The target is a nucleotidyltransferase/DNA polymerase involved in DNA repair, from Priestia, possibly just one domain of it: MDYGELPNRVIICIDMKSFFASVSSVIRGLDPIKTRLAVVGDIKRSGSVVLAATPLLKKEGIKTGSRLFDVPKRKDIHVVNPSMERYIKASNYISSLVLQYVAPEDFHAYSIDELFIDATASLHLFAETPEELAHKIIHEIYRKTRLTATAGIGPNLLLAKVSLDHEAKNSPTGLAYWRYSL

The starting design is a minibinder of 63 residues: DEEEEEKRSYKILNKVFEAIMEALAEGDDDRAVRIFKKAYRKHSNNPKLQNQLRLLFRSLMRQ

Predicted complex (target, then binder):
């Protein structure tokens, strides 16, 4: 038994950037990075809540929790109803991609757009470092779906989540990762 | 039959989601939680649908 120390894990948390808005962009043949798109609960109700907005629209101050009446009426801004079936299907497909890197017992979906993996046992099969593995995963998701993600890496779930939250703040378009280090 | 069950599941998800979204649009987070809990209990014999409800609800309620 170790003398009061537990082995560090390699935990990778992955969060899809503006997931509803990104999926809604992609299914319309649009690039989420270059598109201004808001998903609202009901486009026919001006008081409807914005569920998600693409990074460019967020940069203009439209975010989750905004109201439809706060979204400028411009030809370059897409406002759409949700496509829940498509979001669930995209989430399931992304999970299938991530499951190529870990055993099922080491994969956990937290929500439709956030998951974590314990890569401790499988890391050596795919990469030399946790950062290299996180890079491979988020870039494979991007190649296969054109959806972007941010990753956080840590020795346990808490620190991986802290790393994820830090990196999400600094990388609004995704394709970024950060590792907590002591 | 699997396709028909899946279609029914998405109809349930859309209906529940619309009700939750109306509650959230009115600022009534407590009602949104009650709608979710009721739907979750109602479909206790369909673990796949329960999981979809849970994961979707967590995404909607994220800060």
């Amino acid at each position: 038994m170790d003398y009061g120390e537990l082995p560090n894990r390699v935990i990778i948390c992955i969060d899809m950037k503006s997931f509803f808005a990104s999926v809604s962009s992609v299914i319309r043949g649009l690039d989420p990075i270059k598109t201004r798109l808001a998903v609202v609960g009901d486009i026919k109700r001006s008081g409807s809540v914005v569920l998600a907005a693409t990074p460019l629209l967020k940069k203009e101050g439209i975010k989750t929790g905004s109201r439809l009446f706060d979204v400028p009426k411009r030809k370059d801004i897409h406002v759409v109803n949700p496509s829940m079936e498509r979001y669930i299907k995209a989430s399931n497909y992304i999970s299938s991609l991530v499951l190529q890197y870990v055993a099922p017992e080491d994969f956990h979906a937290y929500s439709i757009d956030e998951l974590f993996i314990d890569a401790t046992a499988s890391l050596h099969l795919f990469a030399e470092t946790p950062e290299e593995l996180a890079h491979k995963i988020i870039h494979e998701i991007y190649r296969k779906t054109r959806l972007t993600a941010t990753a956080g890496i840590g020795p346990n779930l808490l620190l991986a989540k802290v790393s994820l939250d830090h990196e999400a703040k600094n990388s609004p378009t995704g394709l970024a990762y950060w590792r907590y280090s002591l | 039959d699997e396709e028909e069950e899946e279609k029914r599941s998405y109809k349930i998800l859309n209906k529940v989601f619309e009700a939750i979204m109306e509650a959230l649009a009115e600022g009534d987070d407590d009602r949104a939680v009650r709608i979710f809990k009721k739907a979750y209990r109602k479909h206790s014999n369909n673990p796949k649908l329960q999981n979809q409800l849970r994961l979707l609800f967590r995404s909607l309620m994220r800060q």

The binder meets the site with two helices. Its first helix lies along the target's Ile88, Met84, Pro82, Leu51 and Val49, with charged target residues such as Glu85, Lys89 and Arg67 at the edges. Its third helix follows the target from Ala109 to Glu114, where binder Arg62 forms salt bridges with the target's Asp15, Asp113 and Glu114. All structures and binding effects described here come from computation, and none has been measured. Each mutant is compared with the reference, the best design so far, which is initially the starting design.

The first mutant changes leucine 13 to methionine and leucine 56 to phenylalanine. Binder Leu13 only grazes the target's Ile88, while Leu56 packs against its Met84 and Ile112. Predicted binding is essentially unchanged, and neither mutation is kept. Met13 now rests on Ile88, and Phe56 extends to the target's Phe20, Tyr87 and Ile88. This greasy patch seems to accept larger side chains without rewarding them.

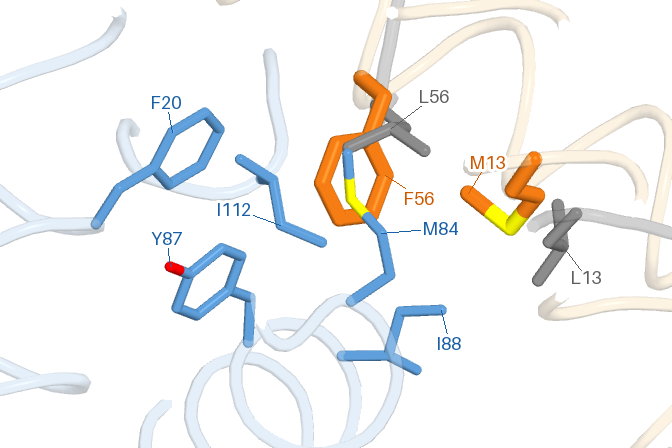
Leucine 56 to phenylalanine and leucine 13 to methionine, with old side chains in gray, new ones in orange, and the target's Phe20, Met84, Tyr87, Ile88 and Ile112 in blue. These views use one predicted model apiece and draw its polar contacts as dashes; the description keeps to bonds found in a majority of the models.

Next, alanine 25 to tryptophan is paired with arginine 58 to valine. Binder Ala25 sits on the target's Val49 and makes a backbone hydrogen bond to its Arg67. Binder Arg58 lies against the target's Tyr110 and Ser111 and bonds to the Tyr110 backbone. The pair is predicted to bind more weakly. Trp25 adds contacts with the target's Gly47 and Ser48, but Val58 touches only Ser111. Losing the arginine's hydrogen bond is a plausible cost, though the bulky tryptophan could also be responsible.

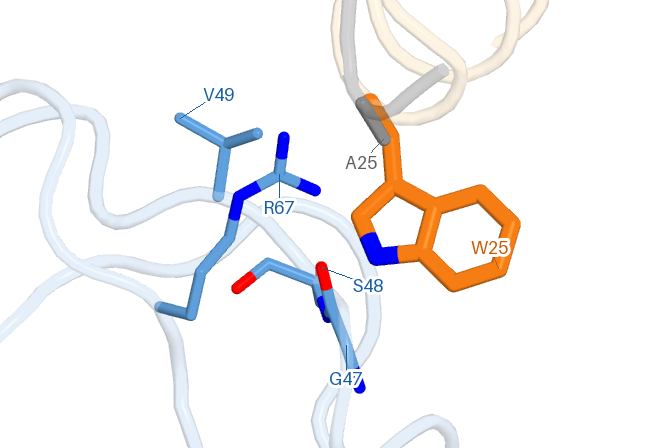
Alanine 25 to tryptophan, beside the target's Gly47, Ser48, Val49 and Arg67.

Tyrosine 10 to arginine replaces a first-helix ring that covers the target's Glu85, Ile88 and Lys89. The predicted effect is negative. Arg10 retains only the contact with Glu85. A broad ring probably covers Ile88 and the hydrocarbon stem of Lys89 better than a flexible, charged chain can.

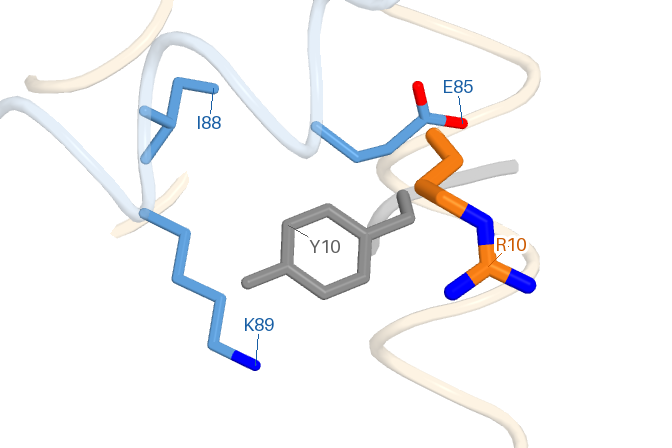
Tyrosine 10 to arginine, with the target's Glu85, Ile88 and Lys89.

Another mutant combines asparagine 14 to aspartate with glutamate 26 to aspartate. The old residues make only glancing contact, Asn14 with the target's Met84 and Glu26 with its Arg67. This design is predicted to bind much more tightly and becomes the reference, carrying both mutations forward. Asp14 forms a hydrogen bond to the backbone of Met84, while Asp26 remains at the fringe of Arg67. Met84 lies at the start of a target helix, where exposed backbone NH groups suit a carboxylate. That bond is the likelier explanation, even with binder Glu18 now near the like-charged target Asp42, but neither mutation is tested alone.

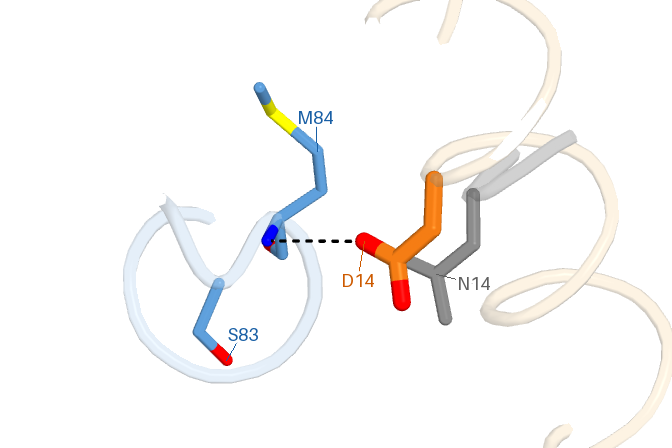
Asparagine 14 to aspartate, next to the target's Ser83 and Met84.

Glutamate 22 to aspartate shortens a binder side chain that forms a salt bridge with the target's Arg45. The mutant is predicted to bind about as well as the reference and is not adopted. Asp22 makes the same bridge, presumably because the long arginine can adjust to a shorter partner.

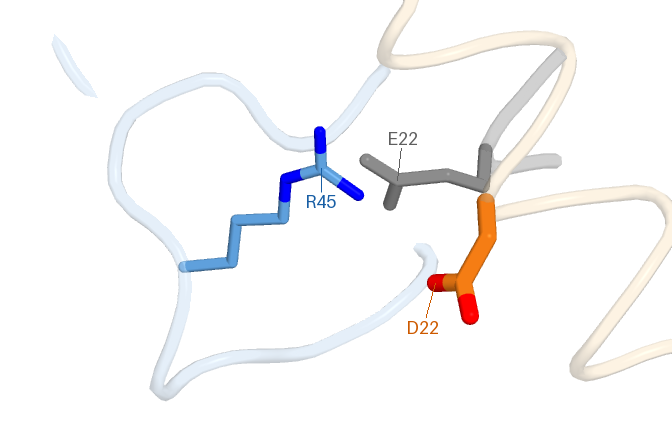
Glutamate 22 to aspartate, facing the target's Arg45.

Tyrosine 10 to lysine comes together with serine 59 to valine. Binder Tyr10 covers the target's Glu85, Ile88 and Lys89. Ser59, on the third helix, hydrogen-bonds to the target's Ser111, Asp113 and the backbone of Ile112. Predicted binding is far weaker. The complex cannot be modelled with confidence, so no new contacts can be described. Lysine removes the ring and valine removes the hydroxyl, and either loss or both could account for the result.

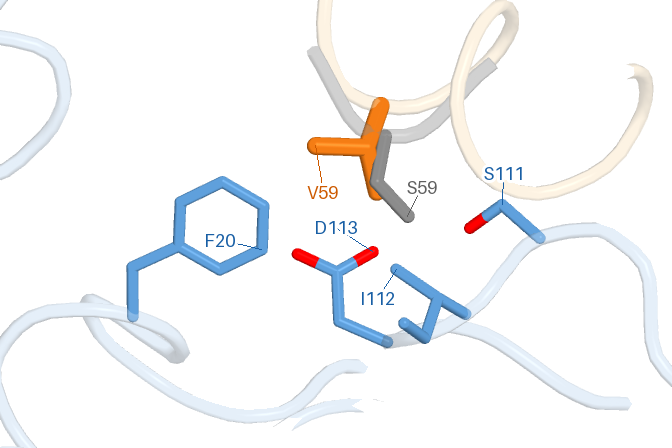
Serine 59 to valine, with the target's Phe20, Ser111, Ile112 and Asp113.

Leucine 60 to tyrosine enlarges a third-helix residue that rests on the target's Leu51. The predicted effect is neutral, and leucine stays. Tyr60 reaches the target's Phe20 and Thr64 and bonds to the backbone of Leu51. Other contacts shift, and binder Tyr10 and Leu56 lose touch with the target's Lys89 and Ile88, respectively, so gains and losses may cancel.

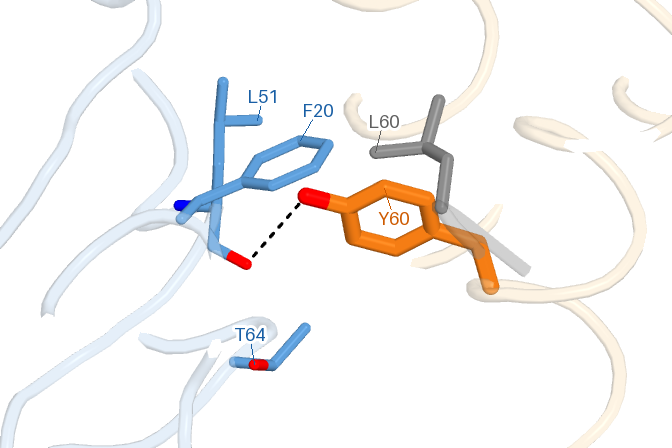
Leucine 60 to tyrosine, among the target's Phe20, Leu51 and Thr64.

Glutamate 22 to tryptophan removes the charge that pairs with the target's Arg45. Predicted binding holds about level, and the reference stands. Trp22 packs against the arginine instead. Since glutamate, aspartate and tryptophan all fare alike, this salt bridge appears to be either minor or replaceable by ring packing.

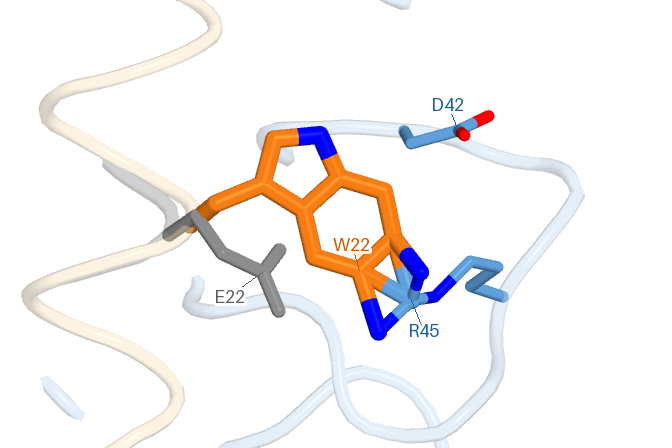
Glutamate 22 to tryptophan, near the target's Asp42 and Arg45.

Phenylalanine 17 to lysine alters the middle of the first helix, where the ring lies on the target's Met84. The mutant is a poorer predicted binder. Lys17 touches the target's Leu51, Pro82 and Met84, and binder Glu22 and Asp26 gain salt bridges to the target's Arg67. Those additions probably cannot repay the cost of placing a charge in nonpolar surroundings.

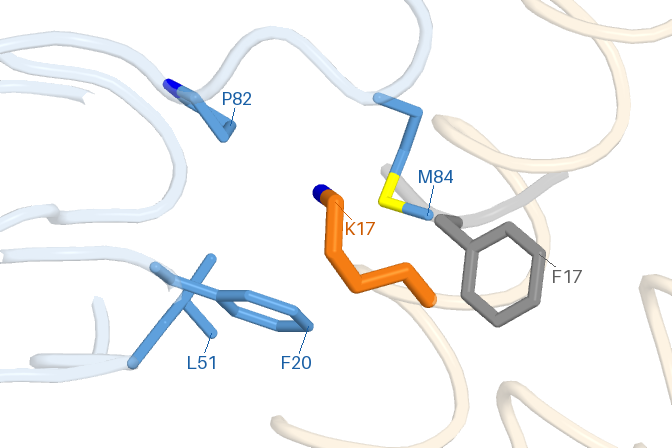
Phenylalanine 17 to lysine, with the target's Phe20, Leu51, Pro82 and Met84.

Phenylalanine 17 to tyrosine is then combined with alanine 25 to glutamate, changing the residues that rest on the target's Met84 and Val49, respectively. Together they are predicted to bind worse. Tyr17 contacts the target's Leu51, Pro82 and Met84. Glu25 gains a salt bridge to the target's Arg45 and hydrogen bonds to Ser48 and the Val49 backbone. However, binder Asp14 loses its bond to Met84, and Leu13 shifts from Met84 to Ile88. That disturbance may outweigh the new polar contacts, though it cannot be assigned to either mutation.

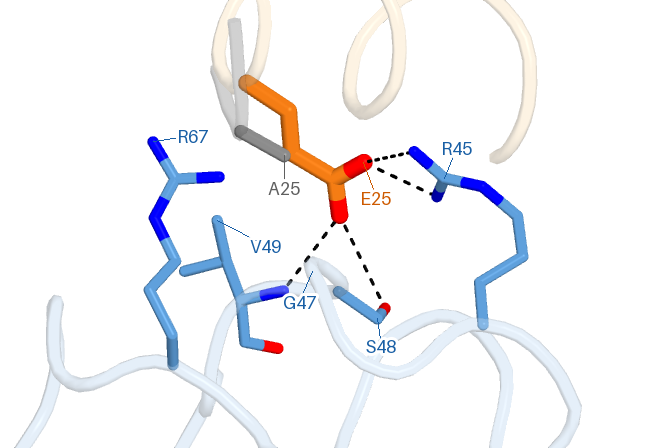
Alanine 25 to glutamate, beside the target's Arg45, Ser48, Val49 and Arg67.

Leucine 55 to alanine trims a third-helix residue that packs on the target's Ser111 and Ile112 and shares a backbone hydrogen bond with Ile112. Predicted binding is weaker. Ala55 preserves the backbone bond and the Ser111 contact but no longer packs against Ile112, which suggests that the leucine's nonpolar bulk contributes in its own right.

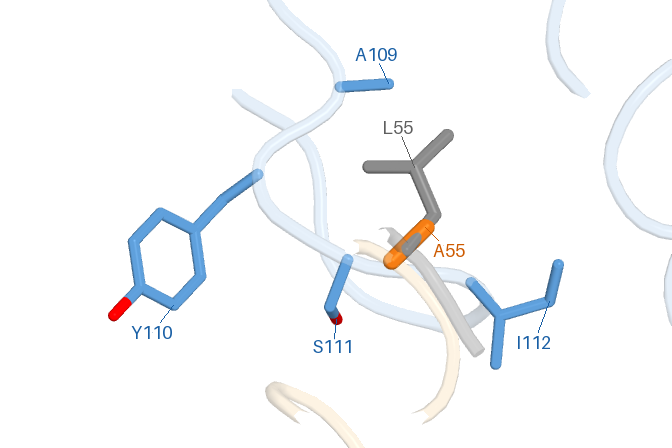
Leucine 55 to alanine, along the target's Ala109, Tyr110, Ser111 and Ile112.

Glutamate 6 to serine affects a residue early in the first helix that just brushes the target's Lys89. There is no appreciable change in predicted binding, and the mutation is left behind. Ser6 has no lasting contact with the target, so the glutamate probably adds little despite the opposite charge nearby.

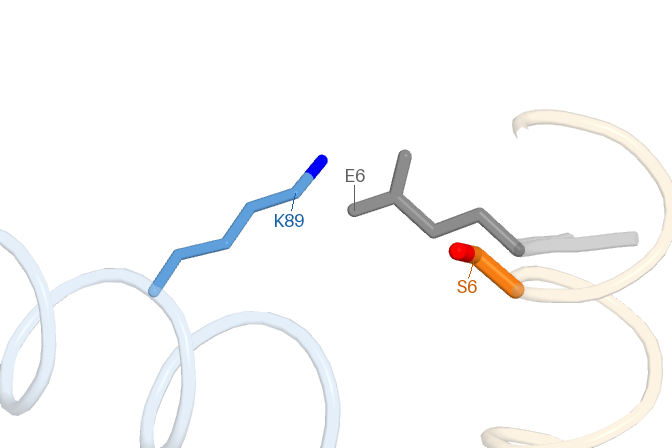
Glutamate 6 to serine, with the target's Lys89.

Asparagine 45 to glycine falls in a binder loop that makes no persistent contact with the target. The mutant is a comparable predicted binder and is not kept. Gly45 also stays clear of the target. A few contacts shift elsewhere, but the loop appears to tolerate the added flexibility.

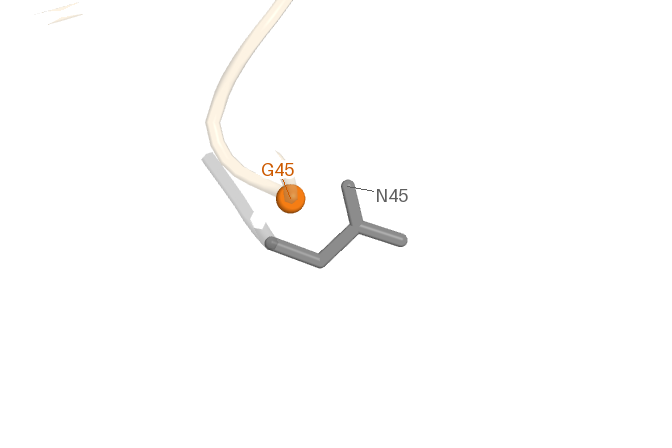
Asparagine 45 to glycine in the binder, with no target residue close enough to be drawn.

Leucine 56 to arginine changes a side chain that, in the reference, nestles among the target's Phe20, Met84, Ile88 and Ile112. The predicted effect is strongly negative. No reliable binding arrangement emerges, so the arginine's contacts are unknown. Because phenylalanine is tolerated here in the first mutant, burying a charge among four hydrophobic residues is a likelier problem than size alone.

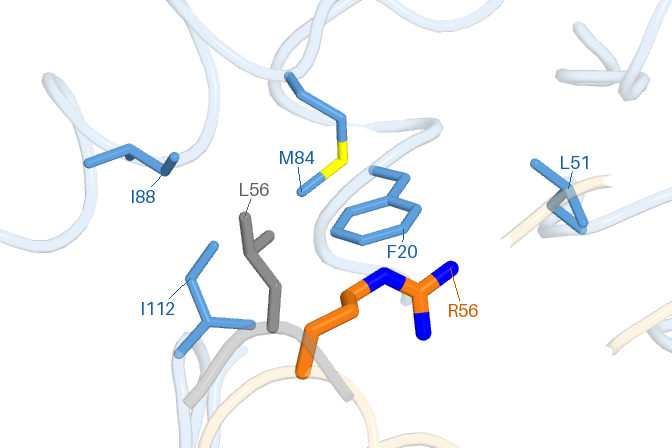
Leucine 56 to arginine, with the target's Phe20, Leu51, Met84, Ile88 and Ile112.

Serine 59 to threonine adds a methyl group to the residue that hydrogen-bonds with the target's Ser111, Asp113 and Ile112 backbone. Predicted binding is much stronger, and this mutant becomes the reference. Thr59 keeps the bond to Ile112, gives up the other two and packs against the target's Phe20. Binder Phe17 also gains contact with the target's Phe20 and Pro82, and binder Lys7 forms a salt bridge with the target's Glu85. Threonine probably suits this boundary between polar and nonpolar surfaces by offering a hydroxyl to the backbone and a methyl to the ring.

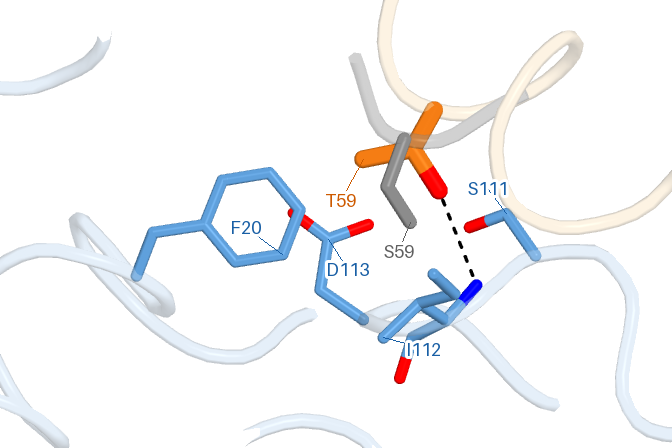
Serine 59 to threonine, among the target's Phe20, Ser111, Ile112 and Asp113.

Leucine 13 to alanine cuts back a first-helix residue that now packs on the target's Met84. The mutant is predicted to bind far more weakly. Ala13 makes only slight contact with the target's Ile88. Its neighbor Asp14 loses both its packing and its hydrogen bond with Met84, and binder Lys7 loses its salt bridge. A large nonpolar residue here may help seat this whole stretch of helix, consistent with methionine being tolerated earlier.

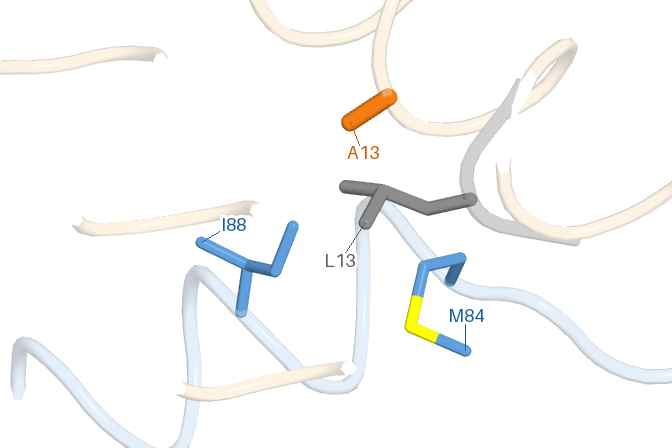
Leucine 13 to alanine, facing the target's Met84 and Ile88.

Aspartate 30 to alanine lies in the binder's second helix, with no steady hold on the target. It is predicted to bind much like the reference, which is retained. Ala30 makes no lasting contact either. The bridge from binder Lys7 to the target's Glu85 disappears, suggesting that it matters little.

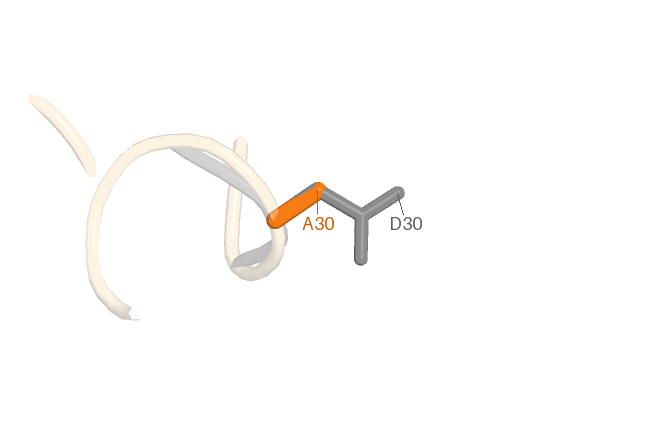
Aspartate 30 to alanine in the binder, with no target residue near enough to show.

Tyrosine 10 to arginine is now tried in the reference carrying Asp14, Asp26 and Thr59, where the ring rests on the target's Glu85 and Ile88. The result is a much poorer predicted binder. Its placement on the target is too uncertain to yield contacts, so these cannot explain why the penalty is larger than before. The direction agrees with the earlier arginine and lysine mutants, and suggests a need for the ring, a dislike of positive charge, or both.

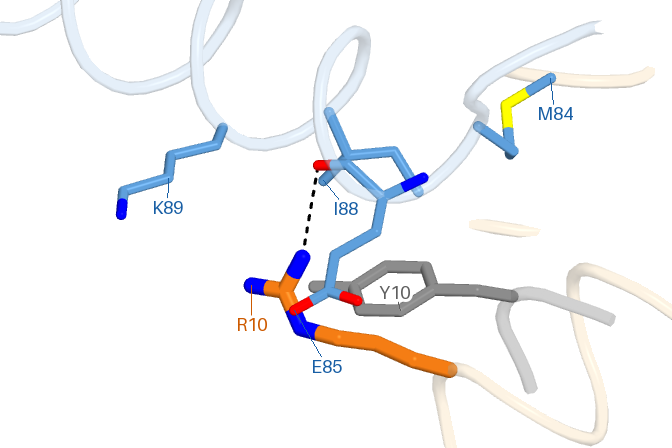
Tyrosine 10 to arginine, with the target's Met84, Glu85, Ile88 and Lys89.

The best design overall carries asparagine 14 to aspartate, glutamate 26 to aspartate and serine 59 to threonine. It is predicted to bind far more tightly than the starting design, with a confidently modelled interface.

Its sequence is: DEEEEEKRSYKILDKVFEAIMEALADGDDDRAVRIFKKAYRKHSNNPKLQNQLRLLFRTLMRQ

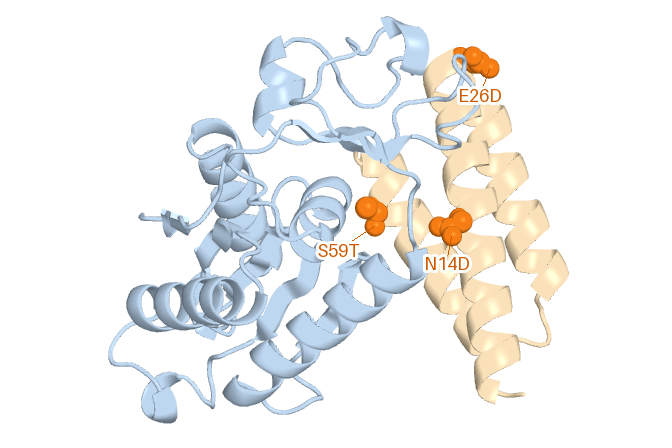
The whole final complex, with the target in pale blue, the binder in pale orange and the side chains that differ from the start as orange spheres.

The predictions favor a binder that covers the target's hydrophobic patch of Phe20, Leu51, Pro82, Met84, Ile88 and Ile112 with substantial, uncharged side chains. That means tyrosine at binder position 10, phenylalanine at 17, and leucine at 13, 55 and 56, with methionine at 13 and phenylalanine at 56 tolerated as a pair. They also favor short polar residues that reach the target's backbone: threonine at 59, bonding to Ile112 while touching Phe20, and probably aspartate at 14, bonding to Met84, although its benefit is seen only alongside Asp26.

Binder Ala25 and Arg58 are reasonable to retain, though they are changed only in double mutants. Binder Met21 on the target's Leu51 and Arg62 at its acidic cluster are present in both the starting and final interfaces but remain untested. Positions 6, 22, 30, 45 and 60 accept the substitutions tried, and extra salt bridges at the rim do not reliably improve predicted binding. What the predictions disfavor most clearly is a positive charge at 10, 17 or 56, or shrinking 13 or 55 to alanine.